# Tuning a nanobody against translation initiation factor IF-3

The starting design was a 122-residue nanobody (VHH) that could not be placed reliably on its target, translation initiation factor IF-3 from Enterobacteriaceae. All structures and changes in binding described here were predicted, not measured.

Target sequence, possibly a single domain of the protein: MKATIQVKLRSLIRFLEEGDKAKITLRFRGREMAHQQIGMEVLNRVKDDLQELAVVESFPTKIEGRQMIMVLAPKKKQ

Starting nanobody: QVQLVESGGGSAQPGGSLRLSCAVSGSISDIYYAGWFRQAPGKQRELVARIFAESGRTNYADSVKGRFTISRDNGWNTVYLQSNSLKPEDSAVYYCNVRRPNDSGNRLENYWGQGTQVTVSS

This is the structural model for those sequences.
Amino acid sequence: MKATIQVKLRSLIRFLEEGDKAKITLRFRGREMAHQQIGMEVLNRVKDDLQELAVVESFPTKIEGRQMIMVLAPKKKQ
Amino acid sequence: QVQLVESGGGSAQPGGSLRLSCAVSGSISDIYYAGWFRQAPGKQRELVARIFAESGRTNYADSVKGRFTISRDNGWNTVYLQSNSLKPEDSAVYYCNVRRPNDSGNRLENYWGQGTQVTVSS
Repeated sequence: MKATIQVKLRSLIRFLEEGDKAKITLRFRGREMAHQQIGMEVLNRVKDDLQELAVVESFPTKIEGRQMIMVLAPKKKQ
Repeated sequence: QVQLVESGGGSAQPGGSLRLSCAVSGSISDIYYAGWFRQAPGKQRELVARIFAESGRTNYADSVKGRFTISRDNGWNTVYLQSNSLKPEDSAVYYCNVRRPNDSGNRLENYWGQGTQVTVSS
């Protein structure tokens, strides 16, 4: 299963620290229904890993167009 | 791959100060954050202070705000905790913590030191 686990946290962290939103796109091959639970688990892990820097602006409810997209927005500076 | 060694712990009187140091070695070019946690007997480990590598932003536990300051050298080879106005409630084992992405960059890893005891007399 290619591309579903290729999240690059260093880039996401850099975007969020610079004040930019980060768009996490998971792309799937094969049967979409078999991948939805795995995709949700990956996106939840990224959300949890980055919770100190970001809030979830958009979280997908299902696979659409062979992908799932989450958007993170940076937390306000203190 | 990352080794952490704390120092600077010991005994203090109420109102005193201690400066904790954490020597950081190994693969440190991409630290997400470094921090200090503490654990008193019978209690869970709790965050004391955290500093984010990219922004320099800090987080402090409410119980230490205004009294403790986290800092680091430019190379992230040493992380410090300046602990002022110490109280008996600050007595605990203090652990240095570093969090960084793994080599493939798809997960975050935690590294911990072995801890240094801080004891503030009552």

Residues are numbered sequentially along each chain, not by an antibody scheme. Each round altered the current lead, the best design up to that point, and was judged against it.

## CDR3 and the target's loop and helices

Round 1 made Pro101→Leu + Ser104→Asp in CDR3, where neither original residue had dependable contacts. The pair was predicted to strengthen binding and became the current lead. Leu101 lay against target Leu9, Arg10 and Ile13, while the Asp104 backbone hydrogen-bonded to target Lys8. Leucine plausibly suited this partly nonpolar helix face, though the round did not separate the two changes.

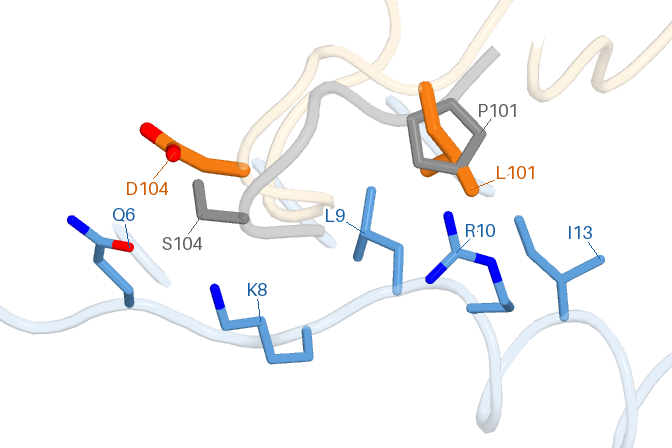
Pro101→Leu + Ser104→Asp, with old side chains in gray, new ones in orange, and target Lys8, Leu9, Arg10 and Ile13 in blue. Each close-up shows one of several predicted models, with close polar atoms joined by dashes; some don't hold up in repeat predictions, and the text doesn't count them.

Round 2 tried Asn106→Thr, replacing a residue that touched and hydrogen-bonded to target Gln6. Predicted binding hardly moved, so the lead stood. Threonine lacked the hydrogen bond but rested against target Gln6 and Lys8, perhaps an even trade.

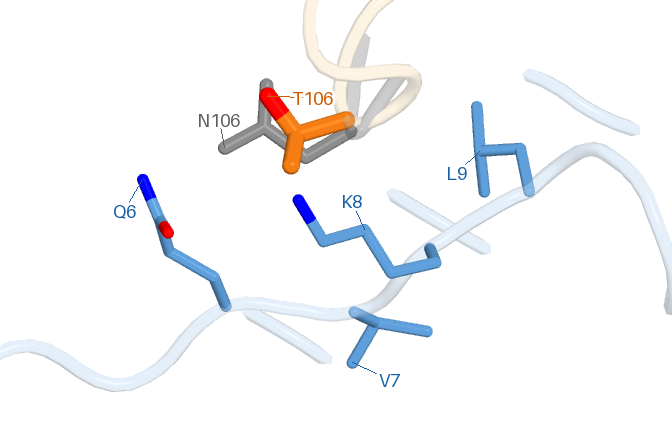
Asn106→Thr beside target Gln6, Val7, Lys8 and Leu9.

Round 3 combined Asp30→Lys + Leu108→Phe. Asp30 in CDR1 had formed a salt bridge with target Arg10, and Leu108 had met target Asp49 through packing and a backbone hydrogen bond. The pair was expected to reduce affinity and was dropped. No reliable binding arrangement remained. Repulsion between lysine and target Arg10, or crowding by the new ring, could have been responsible.

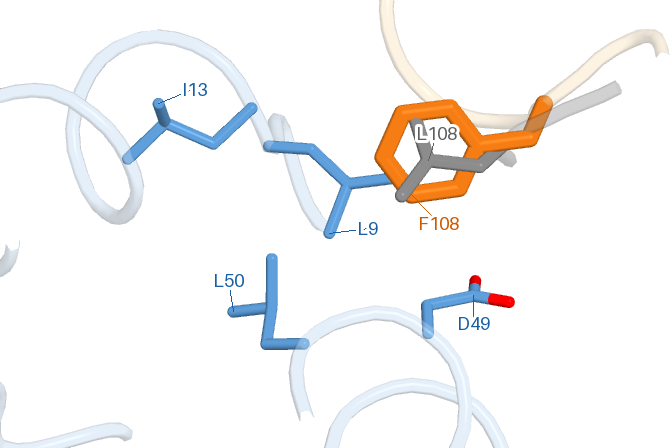
Leu108→Phe among target Leu9, Ile13, Asp49 and Leu50.

In round 4, Arg107→Glu reversed the charge of a residue lying against the likewise positive target Arg45. Expected affinity stayed about level, and arginine was retained. Glutamate only grazed target Leu9, so relief from repulsion may have offset the lost packing.

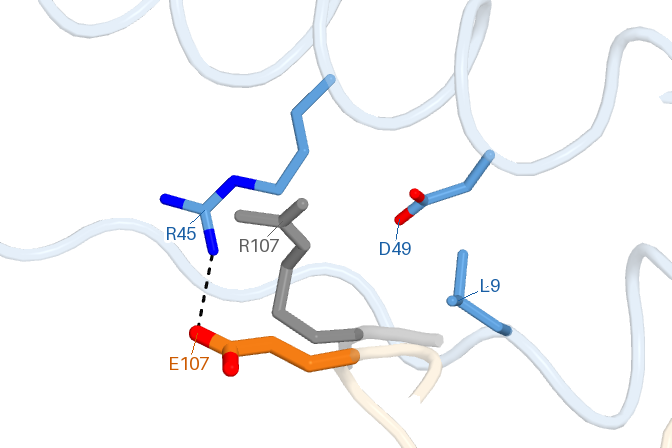
Arg107→Glu near target Leu9, Arg45 and Asp49.

Round 5 made Leu108→Asn, at the residue that leaned on target Asp49 and bonded to it through the backbone. This was predicted to weaken binding greatly and was not kept. The nanobody no longer settled into a clear position. Asparagine has the same backbone groups, so the loss of leucine's nonpolar side chain was the likelier cause.

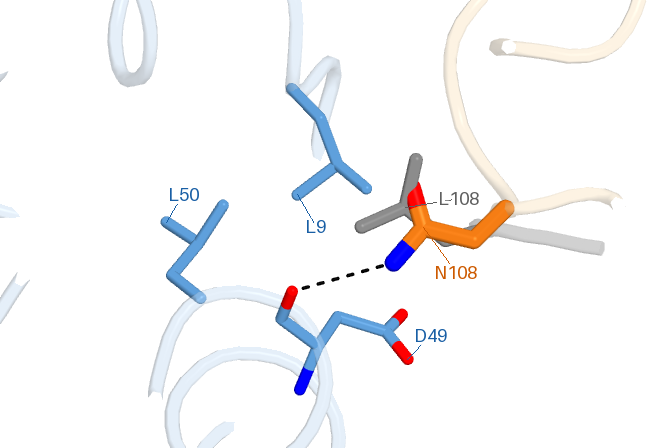
Leu108→Asn with target Leu9, Asp49 and Leu50.

## The helical face around target Ile13, Asp49 and Glu52

Round 6 introduced Tyr32→Trp in CDR1, where tyrosine had rested on target Ile13 and Leu53. The change was expected to enhance affinity and was carried forward. Tryptophan kept both contacts, reached target Glu52 and hydrogen-bonded to target Glu17.

Nearby, binder Arg50 gained a salt bridge to target Glu52, and binder Leu108 reached target Ile13. Binder Phe52 left target Glu52 and Leu53, while binder Ser55 lost its hydrogen bond to target Glu17. The benefit may have come from this wider rearrangement as much as from the ring.

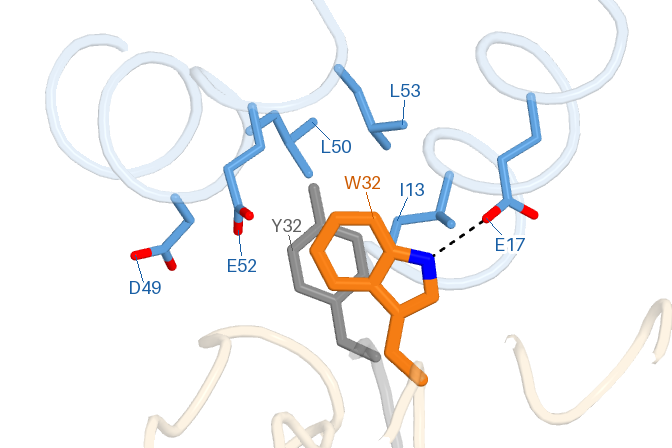
Tyr32→Trp facing target Ile13, Glu17, Glu52 and Leu53.

Round 7 tested Arg107→Leu. In this lead, the arginine still lay against target Arg45 but also formed a salt bridge with target Asp49. Binding was predicted to weaken sharply, and the change was discarded. The complex lost its defined arrangement, suggesting that a nonpolar side chain fitted this charged patch poorly. Glutamate had been tolerated, but it was charged and was tried before the bridge appeared.

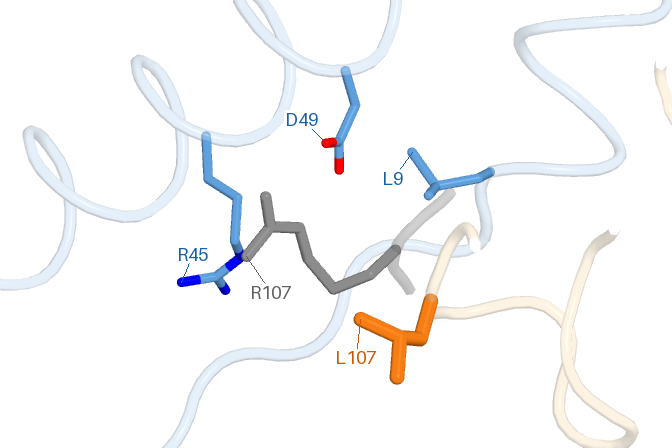
Arg107→Leu beside target Leu9, Arg45 and Asp49.

In round 8, Arg99→Asn replaced a CDR3 residue salt-bridged to target Glu52. A large reduction in affinity was expected, so the lead stayed. Asparagine made no lasting target contact, and binder Tyr33 also lost its hold on target Glu52. Binder Leu108 shifted from target Ile13 to Leu9, while binder Trp32 and Leu101 gained packing. Those gains apparently could not replace the polar contacts around the glutamate.

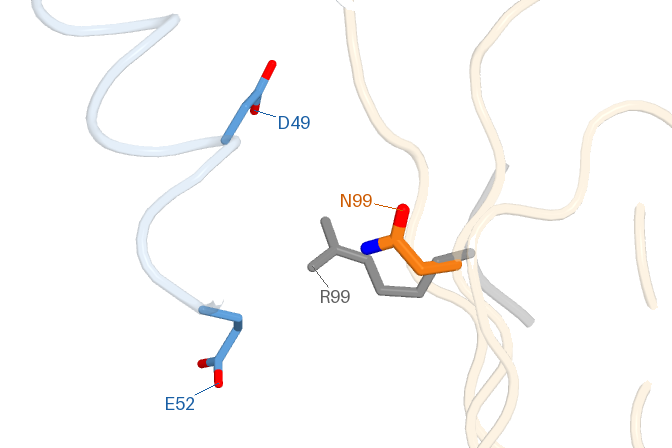
Arg99→Asn opposite target Asp49 and Glu52.

Round 9 paired Glu54→Asp + Arg107→Met. Glu54 in CDR2 had only brushed target Arg14, whereas Arg107 had engaged target Arg45 and Asp49. Together they were predicted to weaken binding severely and were set aside. No dependable placement emerged. The resemblance to round 7 pointed toward the lost arginine, although Asp54 could have contributed.

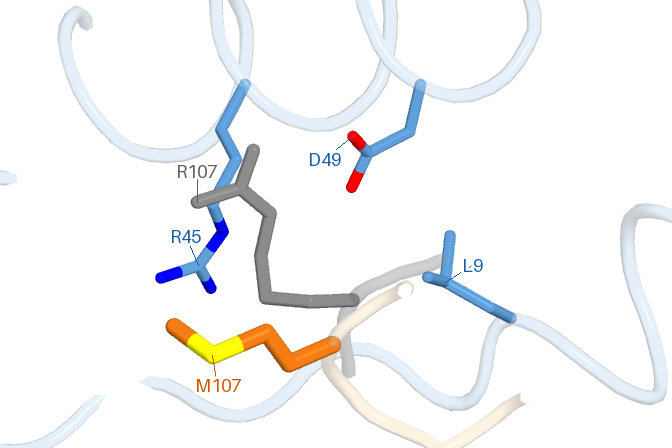
Arg107→Met near target Leu9, Arg45 and Asp49.

## The CDR3 tip and neighboring CDR1

Round 10 made Gly105→Ala + Asn106→Thr. Gly105 had shared a backbone-to-backbone hydrogen bond with target Leu9, and Asn106 had touched and hydrogen-bonded to target Gln6. Predicted to strengthen binding, this pair became the current lead. Ala105 preserved the backbone bond, and Thr106 kept only the packing, so the contacts did not explain the gain. Threonine alone had been neutral in an earlier lead; alanine may have steadied the loop, but it was not tested separately.

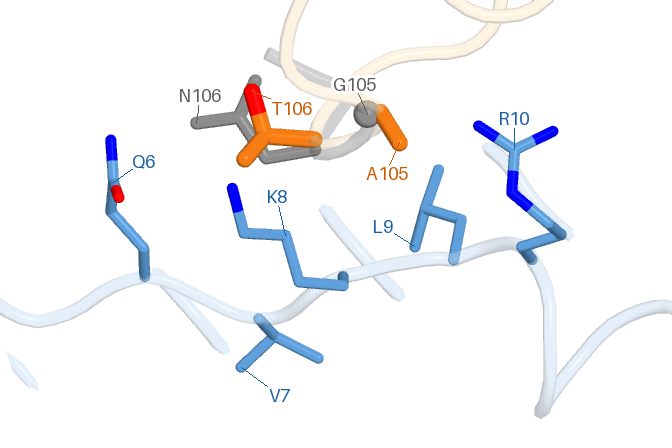
Gly105→Ala + Asn106→Thr along target Gln6 through Arg10.

Round 11 tried Trp32→Phe. Tryptophan had covered target Ile13, Glu17, Glu52 and Leu53, with a hydrogen bond to Glu17. The change was expected to reduce affinity substantially and was not adopted. Phenylalanine touched only target Ile13 and Leu53. Binder Arg50 lost its bridge to target Glu52 and binder Leu108 left target Ile13, although binder Arg99 gained a bridge to target Asp49. Possibly the ring took up room without offering a polar group to the nearby glutamates.

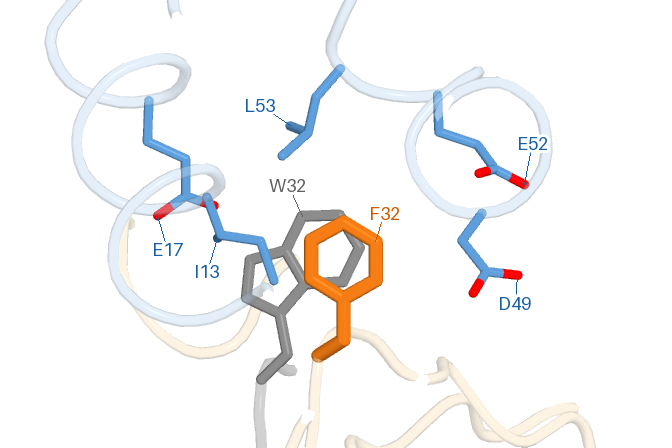
Trp32→Phe with target Ile13, Glu17, Asp49, Glu52 and Leu53.

In round 12, Leu101→Pro restored the starting residue where leucine had lain against target Leu9 and Arg10. Predicted binding weakened greatly, and leucine stayed. As at the start, the nanobody could not be placed reliably. This single change showed that position 101 mattered in itself, probably through leucine's packing, proline's restriction of the backbone, or both.

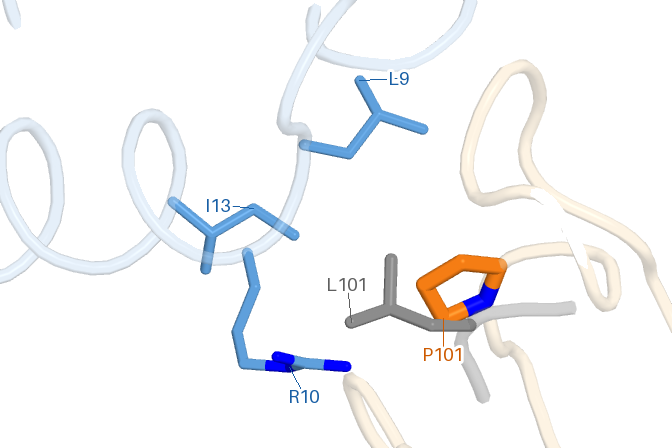
Leu101→Pro beside target Leu9, Arg10 and Ile13.

Round 13 introduced Thr106→Phe at a residue resting on target Gln6. It was expected to reduce affinity, leaving the lead unchanged. The ring reached target Lys8, Leu9, Leu12 and Val46, and binder Arg99 and Asp103 gained hydrogen bonds to the target backbone. However, binder Asp104 and Ala105 lost their backbone bonds to target Lys8 and Leu9. Accommodating the ring seemingly pulled the loop out of alignment.

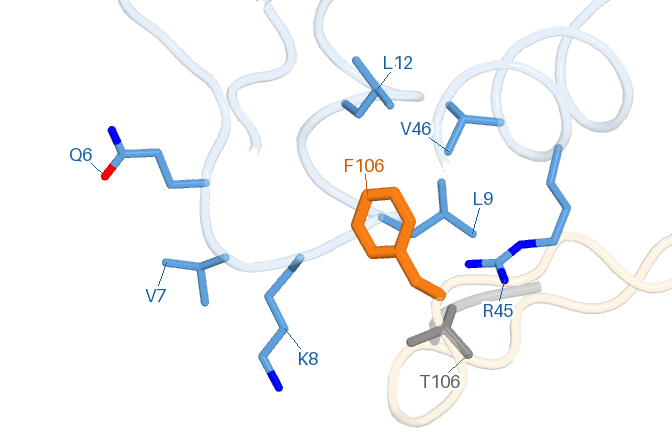
Thr106→Phe among target Gln6, Lys8, Leu9, Leu12 and Val46.

## CDR2 and CDR1 near target Glu17

Round 14 made Arg57→Leu in CDR2, where arginine had no persistent target contact. No appreciable change in binding was predicted, and the lead was retained. Leucine found no steady partner either, consistent with a peripheral position in this lead.

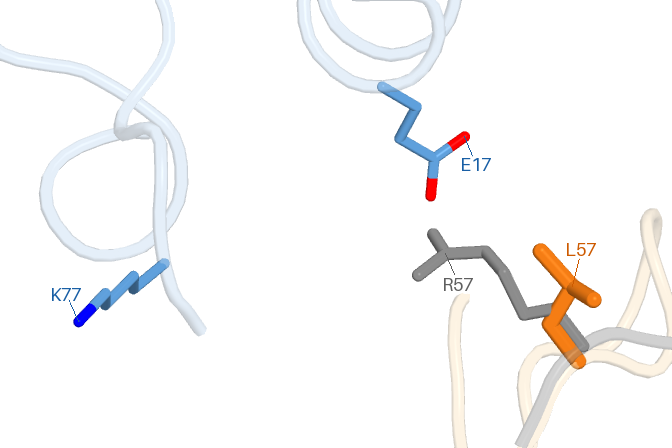
Arg57→Leu with target Glu17 and Lys77.

Round 15 combined Trp32→Phe + Arg57→Thr. Trp32 had spanned target Ile13, Glu17, Glu52 and Leu53, while Arg57 had been unengaged. The pair was predicted to weaken binding markedly and was dropped. Phe32 touched only target Leu53, and Thr57 held no partner. Binder Arg50 and Leu108 lost the same contacts as in round 11, so phenylalanine alone could have accounted for the result.

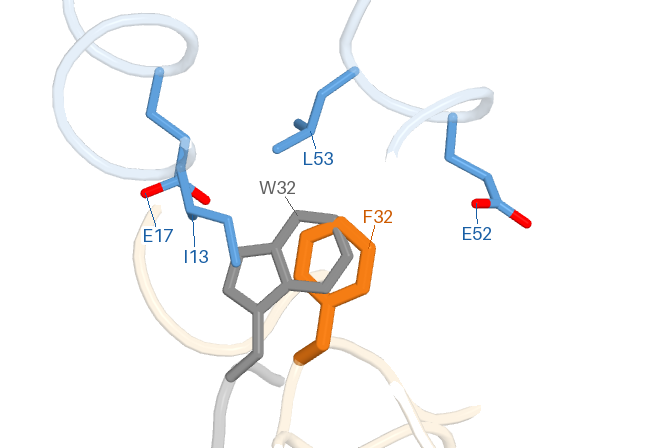
Trp32→Phe facing target Ile13, Glu17, Glu52 and Leu53.

Round 16 tested Trp32→Ala, replacing the same broad packing and the hydrogen bond to target Glu17. The change was expected to enhance affinity and entered the current lead. Alanine scarcely reached target Ile13, but binder Phe52 now settled against that residue, and binder Tyr33 and Arg50 met target Leu53. At target Glu52, Tyr33 gave up its packing and Arg50 its salt bridge. A small side chain may have let these neighbors close over the nonpolar patch, an alternative to tryptophan's fit that the intermediate-sized rings did not provide.

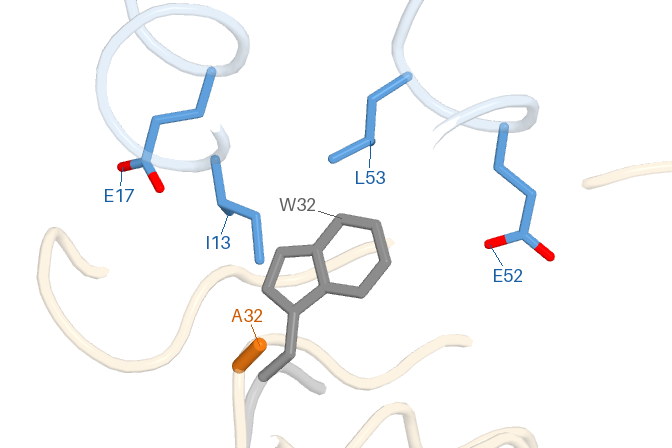
Trp32→Ala facing target Ile13, Glu17, Glu52 and Leu53.

## CDR3 at target Lys8 to Arg10

Round 17 made Leu101→His + Asp104→Thr. Leu101 had contacted target Leu9 and Arg10, and the Asp104 backbone had bonded to target Lys8. Binding was predicted to weaken, so neither change was kept. Histidine retained only target Arg10, and Thr104 had no stable contact. Binder Ala105 lost its backbone bond, and binder Thr106 moved from target Gln6 to Leu9. Binder Asp103 gained a salt bridge to target Arg10 and binder Asp62 touched target Gln78, apparently too little to offset a loop shift that either change could have caused.

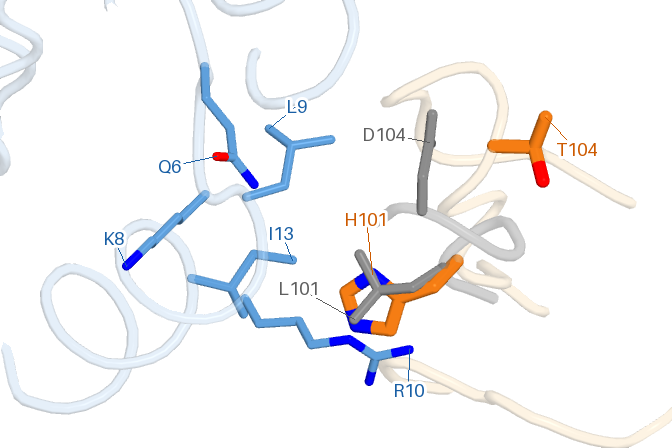
Leu101→His + Asp104→Thr near target Gln6, Lys8, Leu9, Arg10 and Ile13.

## The whole interface

The best design came from round 16 and carried Tyr32→Ala + Pro101→Leu + Ser104→Asp + Gly105→Ala + Asn106→Thr. It had a confidently modelled interface and was predicted to bind far more strongly than the start.

Final nanobody: QVQLVESGGGSAQPGGSLRLSCAVSGSISDIAYAGWFRQAPGKQRELVARIFAESGRTNYADSVKGRFTISRDNGWNTVYLQSNSLKPEDSAVYYCNVRRLNDDATRLENYWGQGTQVTVSS

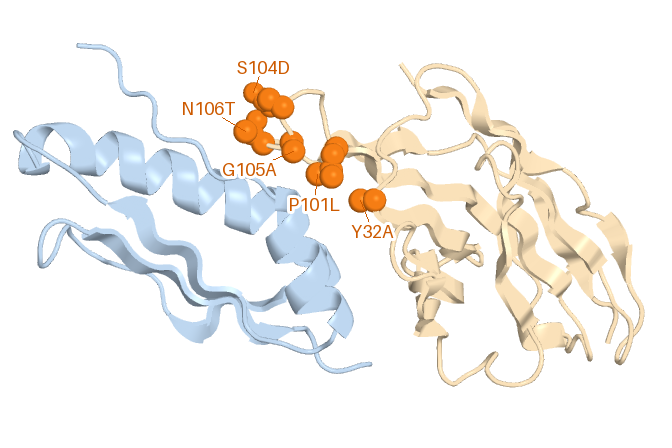
The final complex, with the target in pale blue, the binder in pale orange and side chains that differ from the start as orange spheres.

The predictions favored nonpolar cover for target Leu9, Ile13 and Leu53, supplied by binder Leu101, Leu108, Phe52 and Tyr33. Around that patch, they favored complementary charges: binder Arg99 with target Glu52, binder Arg107 with target Asp49, and binder Asp30 and Glu54 with target Arg10, though these binder acids were never changed alone. At the rim, binder Ser55 and Arg57 hydrogen-bonded to target Glu17, and framework Asp62 paired with target Lys77.

The preferred CDR3 tip had compact residues at 104 to 106 and kept its backbone bonds to target Lys8 and Leu9. At binder position 32, alanine fared best, followed by tryptophan, so size alone was no guide. The predictions argued against phenylalanine at binder positions 32 or 106, proline at 101, asparagine at 99 or 108, and a nonpolar residue at 107. They also disfavored extra packing that came at the cost of the tip's backbone bonds to the target.